Mutations in a minibinder designed against a cyanobacterial 2Fe-2S protein

A tyrosine, flanked by a lysine and a proline and followed by an acidic stretch, distinguishes the site addressed on this 2Fe-2S iron-sulfur cluster-binding protein from Cyanophyceae. All structures and changes in binding described here are computational predictions, not experimental observations.

Target sequence: MSVNIKFVLPSGETFLLSGEEGESLLQLKQSYPSELNDLECACEGSLACSTCHVIVDKIHYPMTGEISDEENDMLDLAPKVTATSRLGCQVKLTKQLEGAIFTIPSNNRNTSLSSR

Starting binder sequence: GPGSENLSPAMRRLVEIIKRRIPEVDVNDEAEMRAFAREAFAFAREHPELHTRRAIRKGFAQALAERGIPFTPRMQLHQNEFLEYFLEEVENQ

The 93-residue binder presents arginines on helix 3 to target Asn72, Asp73 and Asp76. Its helix 4 lies across target Lys58, Tyr61, Pro62, Ile67 and Ala83. Every mutation is made in the binder, and each design is compared with the working design, the best up to that point.

1. Arginine 54 to aspartate is combined with glutamine 76 to histidine. The arginine forms a salt bridge with target Asp73, and the glutamine rests against target Ile67. The predicted effect on binding is unfavorable, and both mutations are dropped. No reliable bound arrangement emerges. An aspartate facing Asp73 could be repelled, but the two effects cannot be separated.

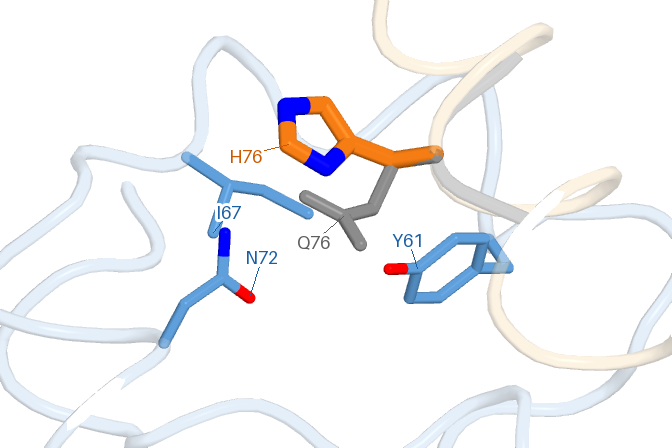
Glutamine 76 to histidine near target Tyr61, Ile67 and Asn72, with the old side chain gray, the new one orange and target residues blue. These views use one predicted model apiece and draw its polar contacts as dashes; only those that persist from model to model count as bonds in the text.

2. Leucine 77 to tryptophan alters a helix 4 residue nestled against target Lys58, Tyr61 and Ala83. The modelled interface is likely worse than that of the working design, which stands. The binder cannot be placed with confidence, possibly because the indole is too large for the space leucine fills.

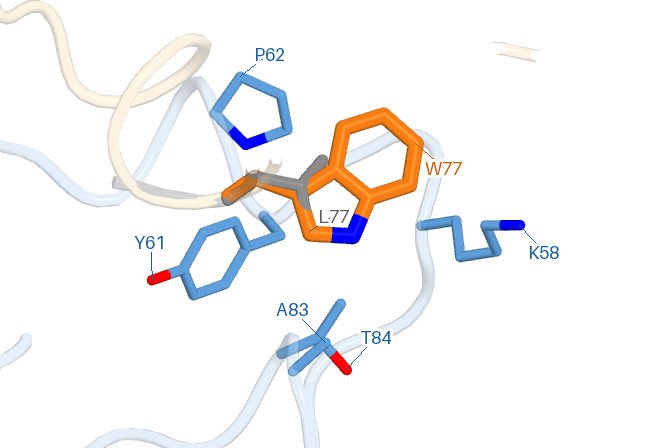
Leucine 77 to tryptophan, with target Lys58, Tyr61, Pro62 and Ala83.

3. Glutamine 76 to serine shortens the side chain lying on target Ile67. The design is predicted to bind about as well as before and is not adopted. Serine only grazes target Tyr61 and Ile67, suggesting that the glutamine's packing contributes little at this stage.

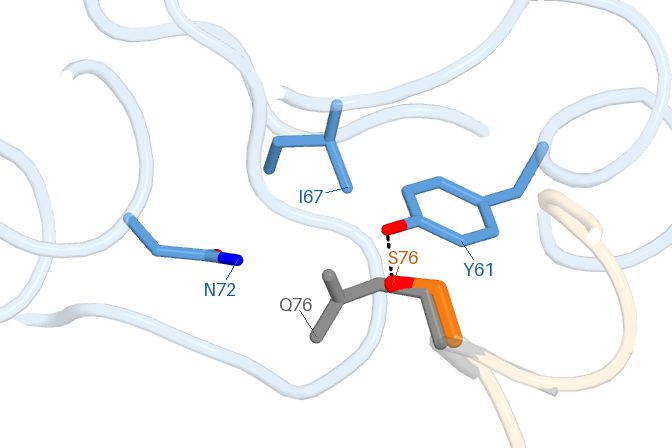
Glutamine 76 to serine, with target Tyr61, Ile67 and Asn72.

4. Arginine 57 to glutamine removes a charge that pairs with target Asp76, on a side chain that also touches target Asn72. The computed verdict is unfavorable, and arginine stays. The bound position becomes uncertain, plausibly because a shorter, neutral amide cannot replace the salt bridge.

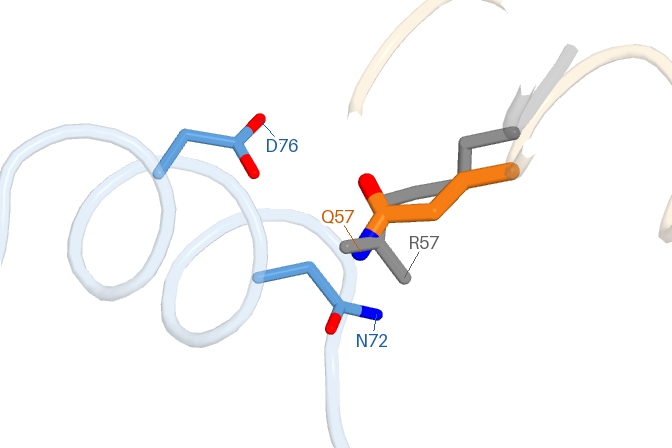
Arginine 57 to glutamine, with target Asn72 and Asp76.

5. Alanine 61 to lysine changes a helix 3 position with no steady target contact. The predicted interface is far better, and this becomes the working design. The lysine forms a salt bridge with target Asp69, while binder Gln76 gains hydrogen bonds to target Tyr61 and the backbone of target Ile67. Pairing with another carboxylate may help seat both helices.

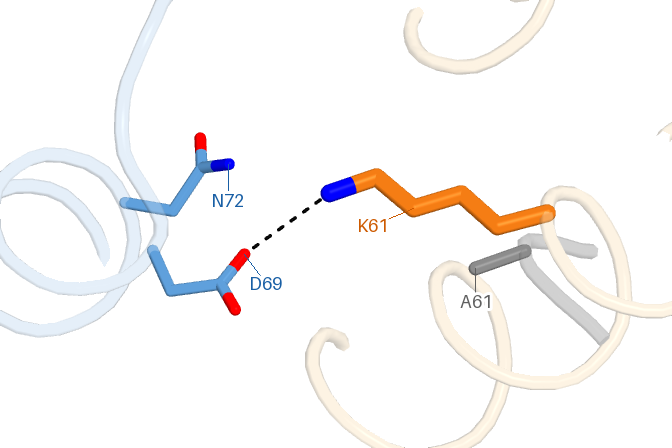
Alanine 61 to lysine, with target Asp69 and Asn72.

6. Arginine 57 to lysine retains the positive charge beside target Asn72 and Asp76. The binder is expected to bind worse, and the mutation is discarded. Lysine keeps the Asp76 salt bridge and hydrogen-bonds to Asn72, but binder Gln76 loses its bond to the target Ile67 backbone. Charge alone seems insufficient, and arginine's reach and broad guanidinium group may also matter.

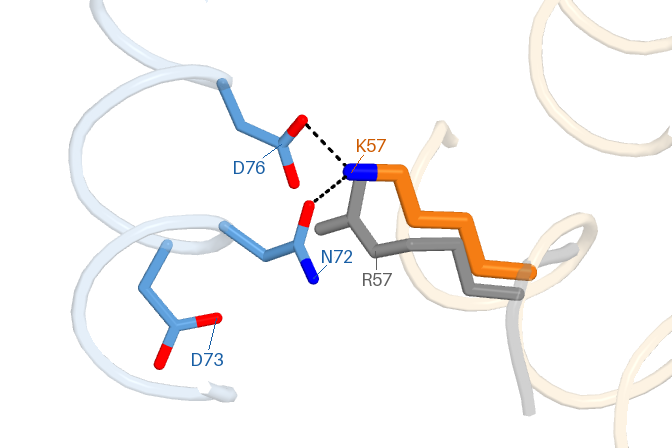
Arginine 57 to lysine, with target Asn72, Asp73 and Asp76.

7. Proline 9 to alanine falls in helix 1, where the proline has no regular contact with the target. The prediction for binding is unfavorable, so proline remains. Alanine makes no steady contact either, and the interface offers no explanation.

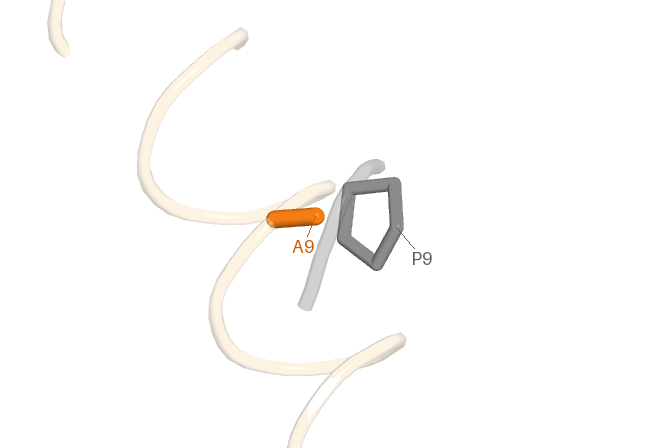
Proline 9 to alanine, with no target residue close enough to draw.

8. Proline 73 to alanine replaces a helix 4 ring resting on target Pro62. The modelled interface is far worse, and the working design is unchanged. Alanine still touches Pro62 and binder Leu77 picks up contact with target Ala83, but binder Gln76 loses both hydrogen bonds. Proline's rigid ring may set the position of the helix.

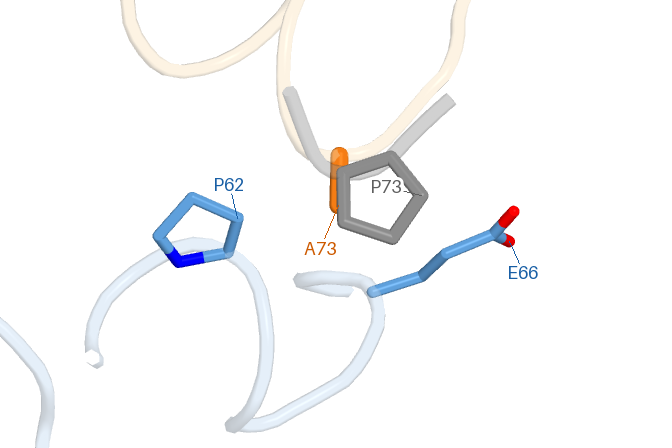
Proline 73 to alanine, with target Pro62 and Glu66.

9. Arginine 57 to alanine accompanies phenylalanine 71 to isoleucine. The arginine engages target Asn72 and Asp76, while the phenylalanine, in a loop, brushes target Glu66. The pair is predicted to weaken binding and is not kept. Alanine scarcely reaches Asn72, and isoleucine has no steady contact. Binder Arg53 adds contacts with target Asn72, Leu75 and Asp76, but the binder's Lys61 salt bridge and Gln76 hydrogen bonds disappear. The interface appears to shift, though neither mutation can be singled out.

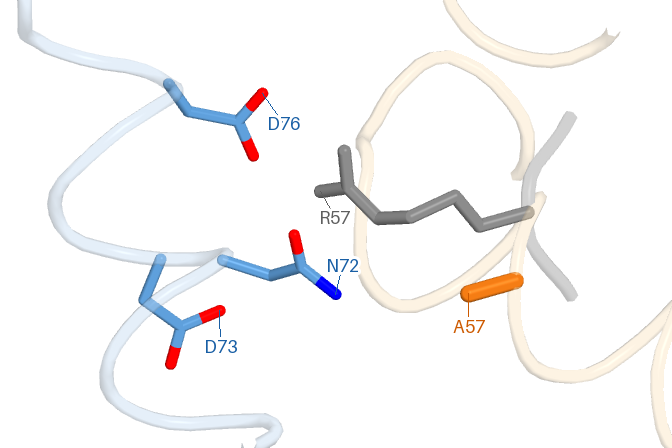
Arginine 57 to alanine, with target Asn72, Asp73 and Asp76.

10. Arginine 45 to lysine is paired with glutamate 84 to valine. The arginine, in helix 2, has no steady target contact, and the glutamate lies against target Ala83. The computed effect on binding is favorable, and both enter the working design. Lys45 stays off the interface, Val84 still meets Ala83, and binder Gln76 gains a hydrogen bond to the target Gly65 backbone. A nonpolar neighbor may suit alanine better than a carboxylate does, although the valine is not tested alone.

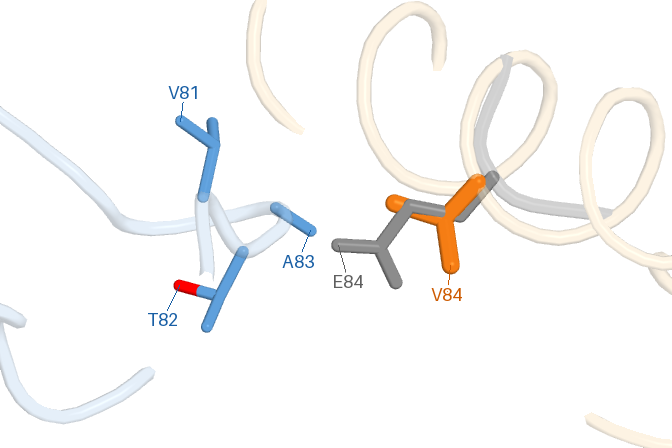
Glutamate 84 to valine, with target Val81, Thr82 and Ala83.

11. Arginine 57 to tyrosine replaces a residue that touches target Asn72 and now bridges both target Asp73 and Asp76. The predicted interface is worse, and arginine is retained. Tyrosine meets Asn72 and hydrogen-bonds to the target Ile67 backbone, and binder Arg53 adds contacts with target Asn72, Leu75 and Asp76. These apparently cannot offset the salt bridges lost here and at binder Lys61.

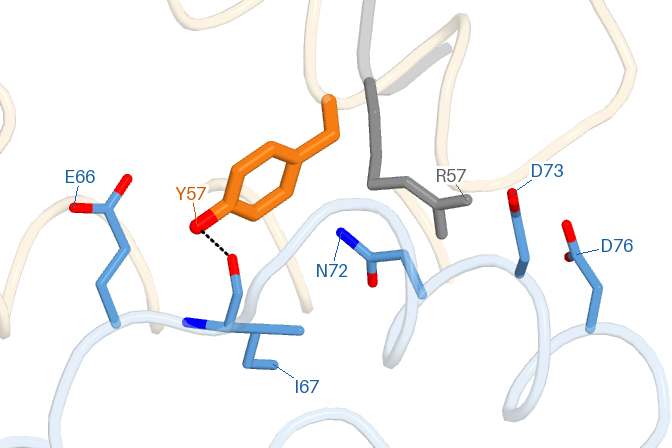
Arginine 57 to tyrosine, with target Ile67, Asn72, Asp73 and Asp76.

12. Proline 73 to valine puts a branched side chain at the contact with target Pro62. Binding is predicted to be much weaker, and the mutation is set aside. No dependable placement is found. Valine is nonpolar and similar in size, which points to proline's shape or backbone restraint as the missing feature.

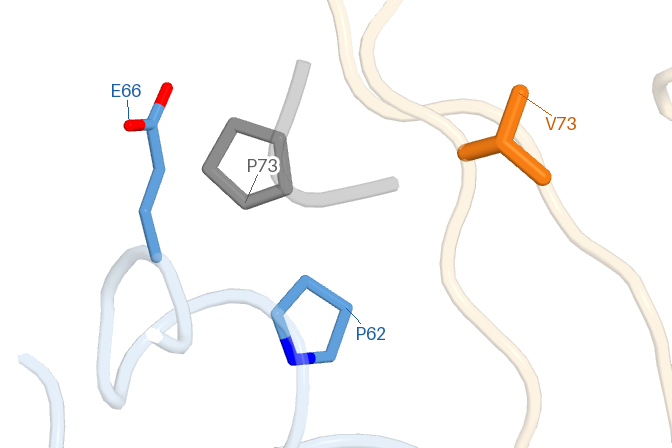
Proline 73 to valine, laid onto the earlier design's pose, with target Pro62 and Glu66.

13. Phenylalanine 71 to serine removes the loop ring that lightly touches target Glu66. The computed call is unfavorable, and phenylalanine stays. Serine has no steady contact. Binder Arg53 gains a salt bridge with target Asp76 and binder Val84 reaches target Thr82, but binder Gln76 loses its hydrogen bonds to target Tyr61 and Gly65 and its packing against Glu66. The ring may support the loop leading into helix 4.

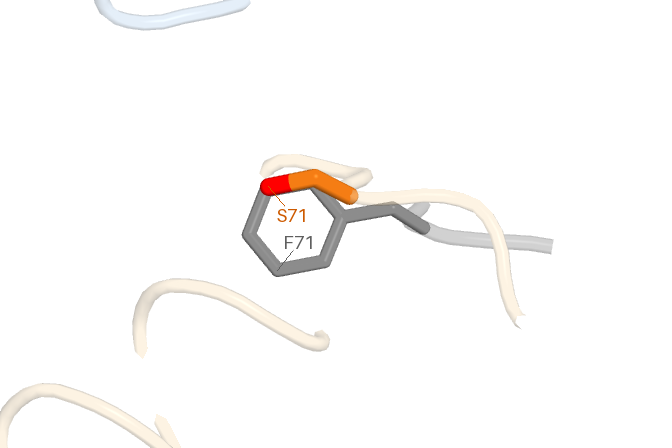
Phenylalanine 71 to serine, with no target residue close enough to draw.

14. Glutamate 81 to aspartate shortens the helix 4 partner in a salt bridge with target Lys58. The modelled interface is far worse, so glutamate is kept. The bridge persists, and the contacts do not explain the loss. Aspartate's shorter reach and lower helix propensity are possible causes.

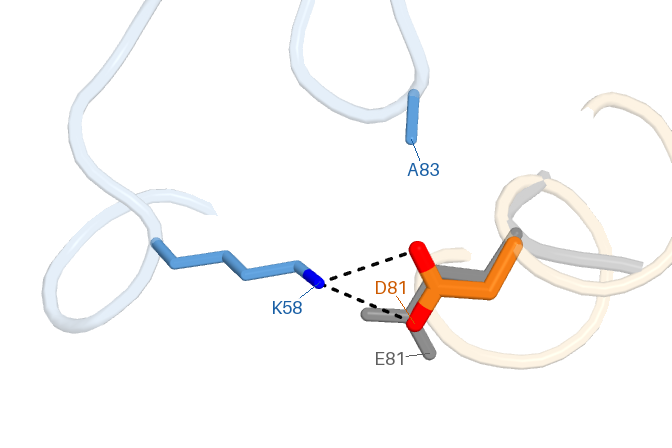
Glutamate 81 to aspartate, with target Lys58 and Ala83.

15. Arginine 57 to glutamine is combined with valine 84 to glutamine. The arginine contacts target Asn72, Asp73 and Asp76, and the valine contacts target Ala83. The design is expected to bind far worse and is not carried forward. Gln57 only skims Asn72, Gln84 hydrogen-bonds to the Ala83 backbone, and binder Gln76 slips off target Glu66. Given design 4, the lost salt bridges probably contribute, while the share of Gln84 is unknown.

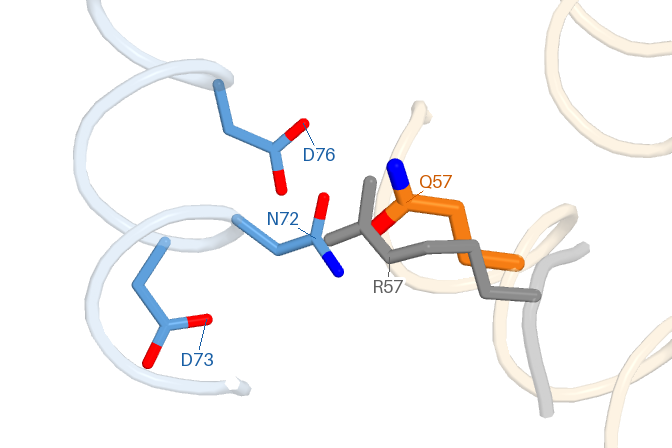
Arginine 57 to glutamine, with target Asn72, Asp73 and Asp76.

16. Arginine 53 to asparagine and proline 73 to tyrosine alter residues lying against target Asp76 and Pro62, respectively. The predicted effect is strongly unfavorable, and neither is retained. The complex has no trustworthy arrangement. Losing the proline could suffice, as in designs 8 and 12, so little can be inferred about the asparagine.

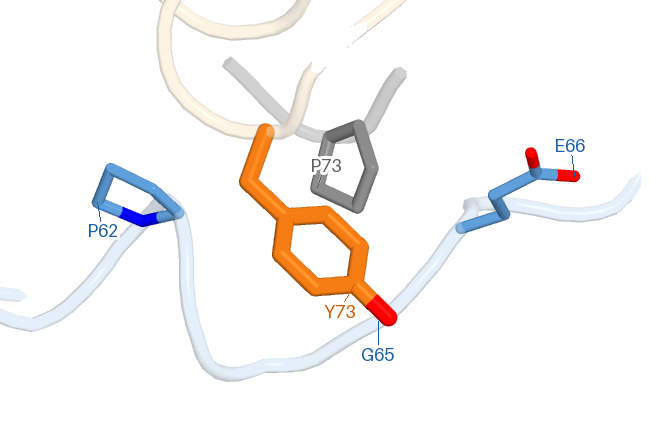
Proline 73 to tyrosine, with target Pro62, Gly65 and Glu66.

17. Leucine 83 to valine trims a helix 4 residue with no steady target contact. The computed interface is better, and this becomes the working design. Valine also stays clear of the target, but binder Arg53 gains a salt bridge with target Asp76. The effect is presumably indirect, perhaps through packing within the binder.

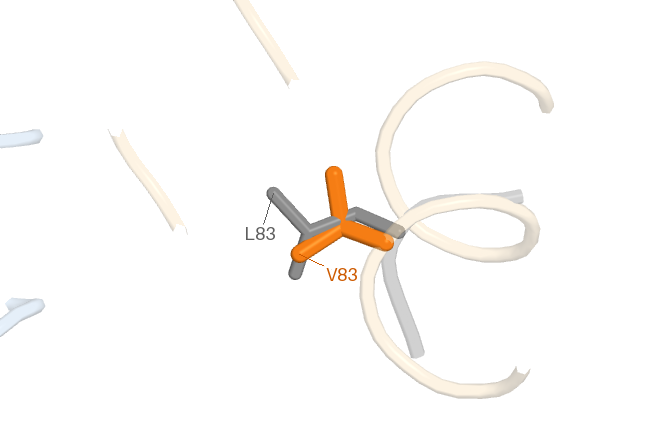
Leucine 83 to valine, with no target residue close enough to draw.

18. Arginine 53 to tryptophan is joined by arginine 54 to aspartate. The first arginine bridges target Asp76 and touches target Val81, and the second bridges target Asp73. Predicted binding is far worse, and both mutations are dropped. Trp53 lies against target Asp76, Val81 and Thr82, while Asp54 sits close to the like-charged Asp73. Binder Arg57 trades Asp76 for target Asp69, and binder Lys61 and Phe71 engage target Glu66. Lost salt bridges and repulsion probably outweigh the new contacts.

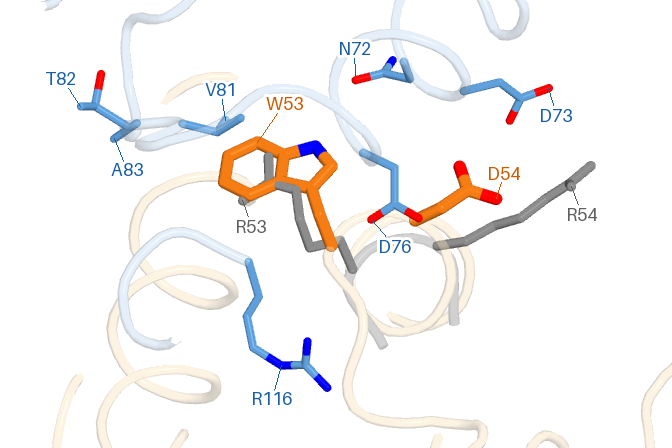
Arginine 53 to tryptophan and arginine 54 to aspartate, with target Asp73, Asp76, Val81 and Thr82.

19. Arginine 53 to lysine is paired with valine 84 to isoleucine. The arginine engages target Asp76 and Val81, and the valine rests on target Ala83. The prediction for binding is unfavorable, and the working design stands. Lys53 touches Asp76 but loses the salt bridge and the Val81 contact. Ile84 adds target Thr82, and binder Pro73 reaches target Gly65. The missing bridge is a plausible cause, though neither mutation is isolated.

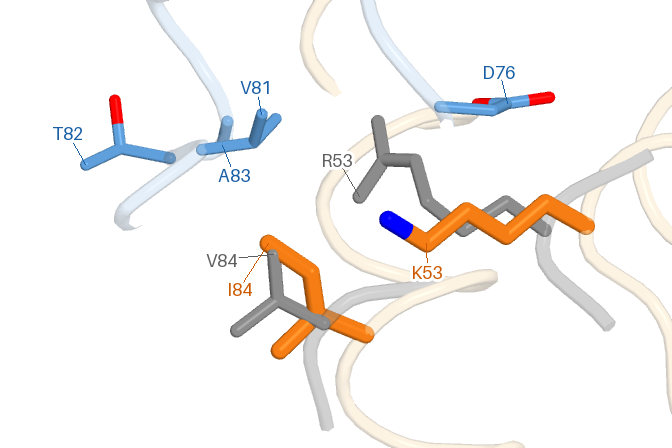
Arginine 53 to lysine and valine 84 to isoleucine, with target Asp76, Val81, Thr82 and Ala83.

Design 17 is the best overall, with a confidently modelled interface and far better predicted binding than the start. It carries arginine 45 to lysine, alanine 61 to lysine, leucine 83 to valine and glutamate 84 to valine.

Final binder sequence: GPGSENLSPAMRRLVEIIKRRIPEVDVNDEAEMRAFAREAFAFAKEHPELHTRRAIRKGFKQALAERGIPFTPRMQLHQNEFVVYFLEEVENQ

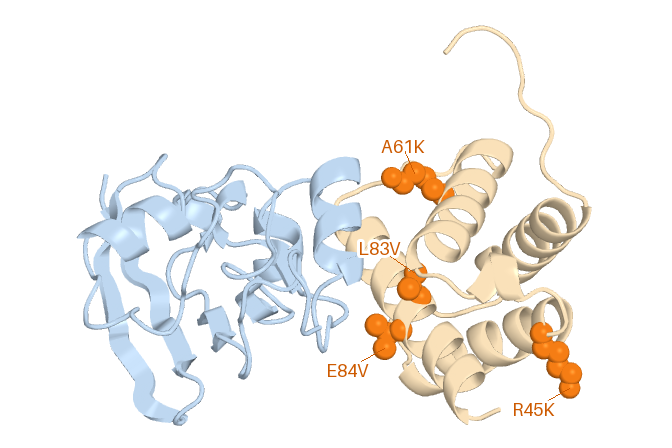
The final complex, with the target pale blue, the binder pale orange and side chains that differ from the start as orange spheres.

The predictions favor a positively charged helix 3, with arginines at binder positions 53, 54 and 57 facing target Asp73 and Asp76. The evidence is firmest at 57, where even lysine falls short. Lysine at 61 is also favored, although its bridge to target Asp69 is not among the final design's steady contacts.

On helix 4, the predictions favor the rigid Pro73 against target Pro62, the moderately sized Leu77 beside target Tyr61, and the full length of Glu81 opposite target Lys58. The binder's Gln76 and Asn80 amides hydrogen-bond to target Tyr61 and the target backbone, though Asn80 is never varied. Val84 provides a small nonpolar partner for target Ala83, and the binder's Pro9, Phe71 and Val83 appear to help indirectly. The changes to avoid, on these predictions, are acidic or neutral replacements for the arginines, tryptophan at 77, a shorter acid at 81 and loss of the proline at 73.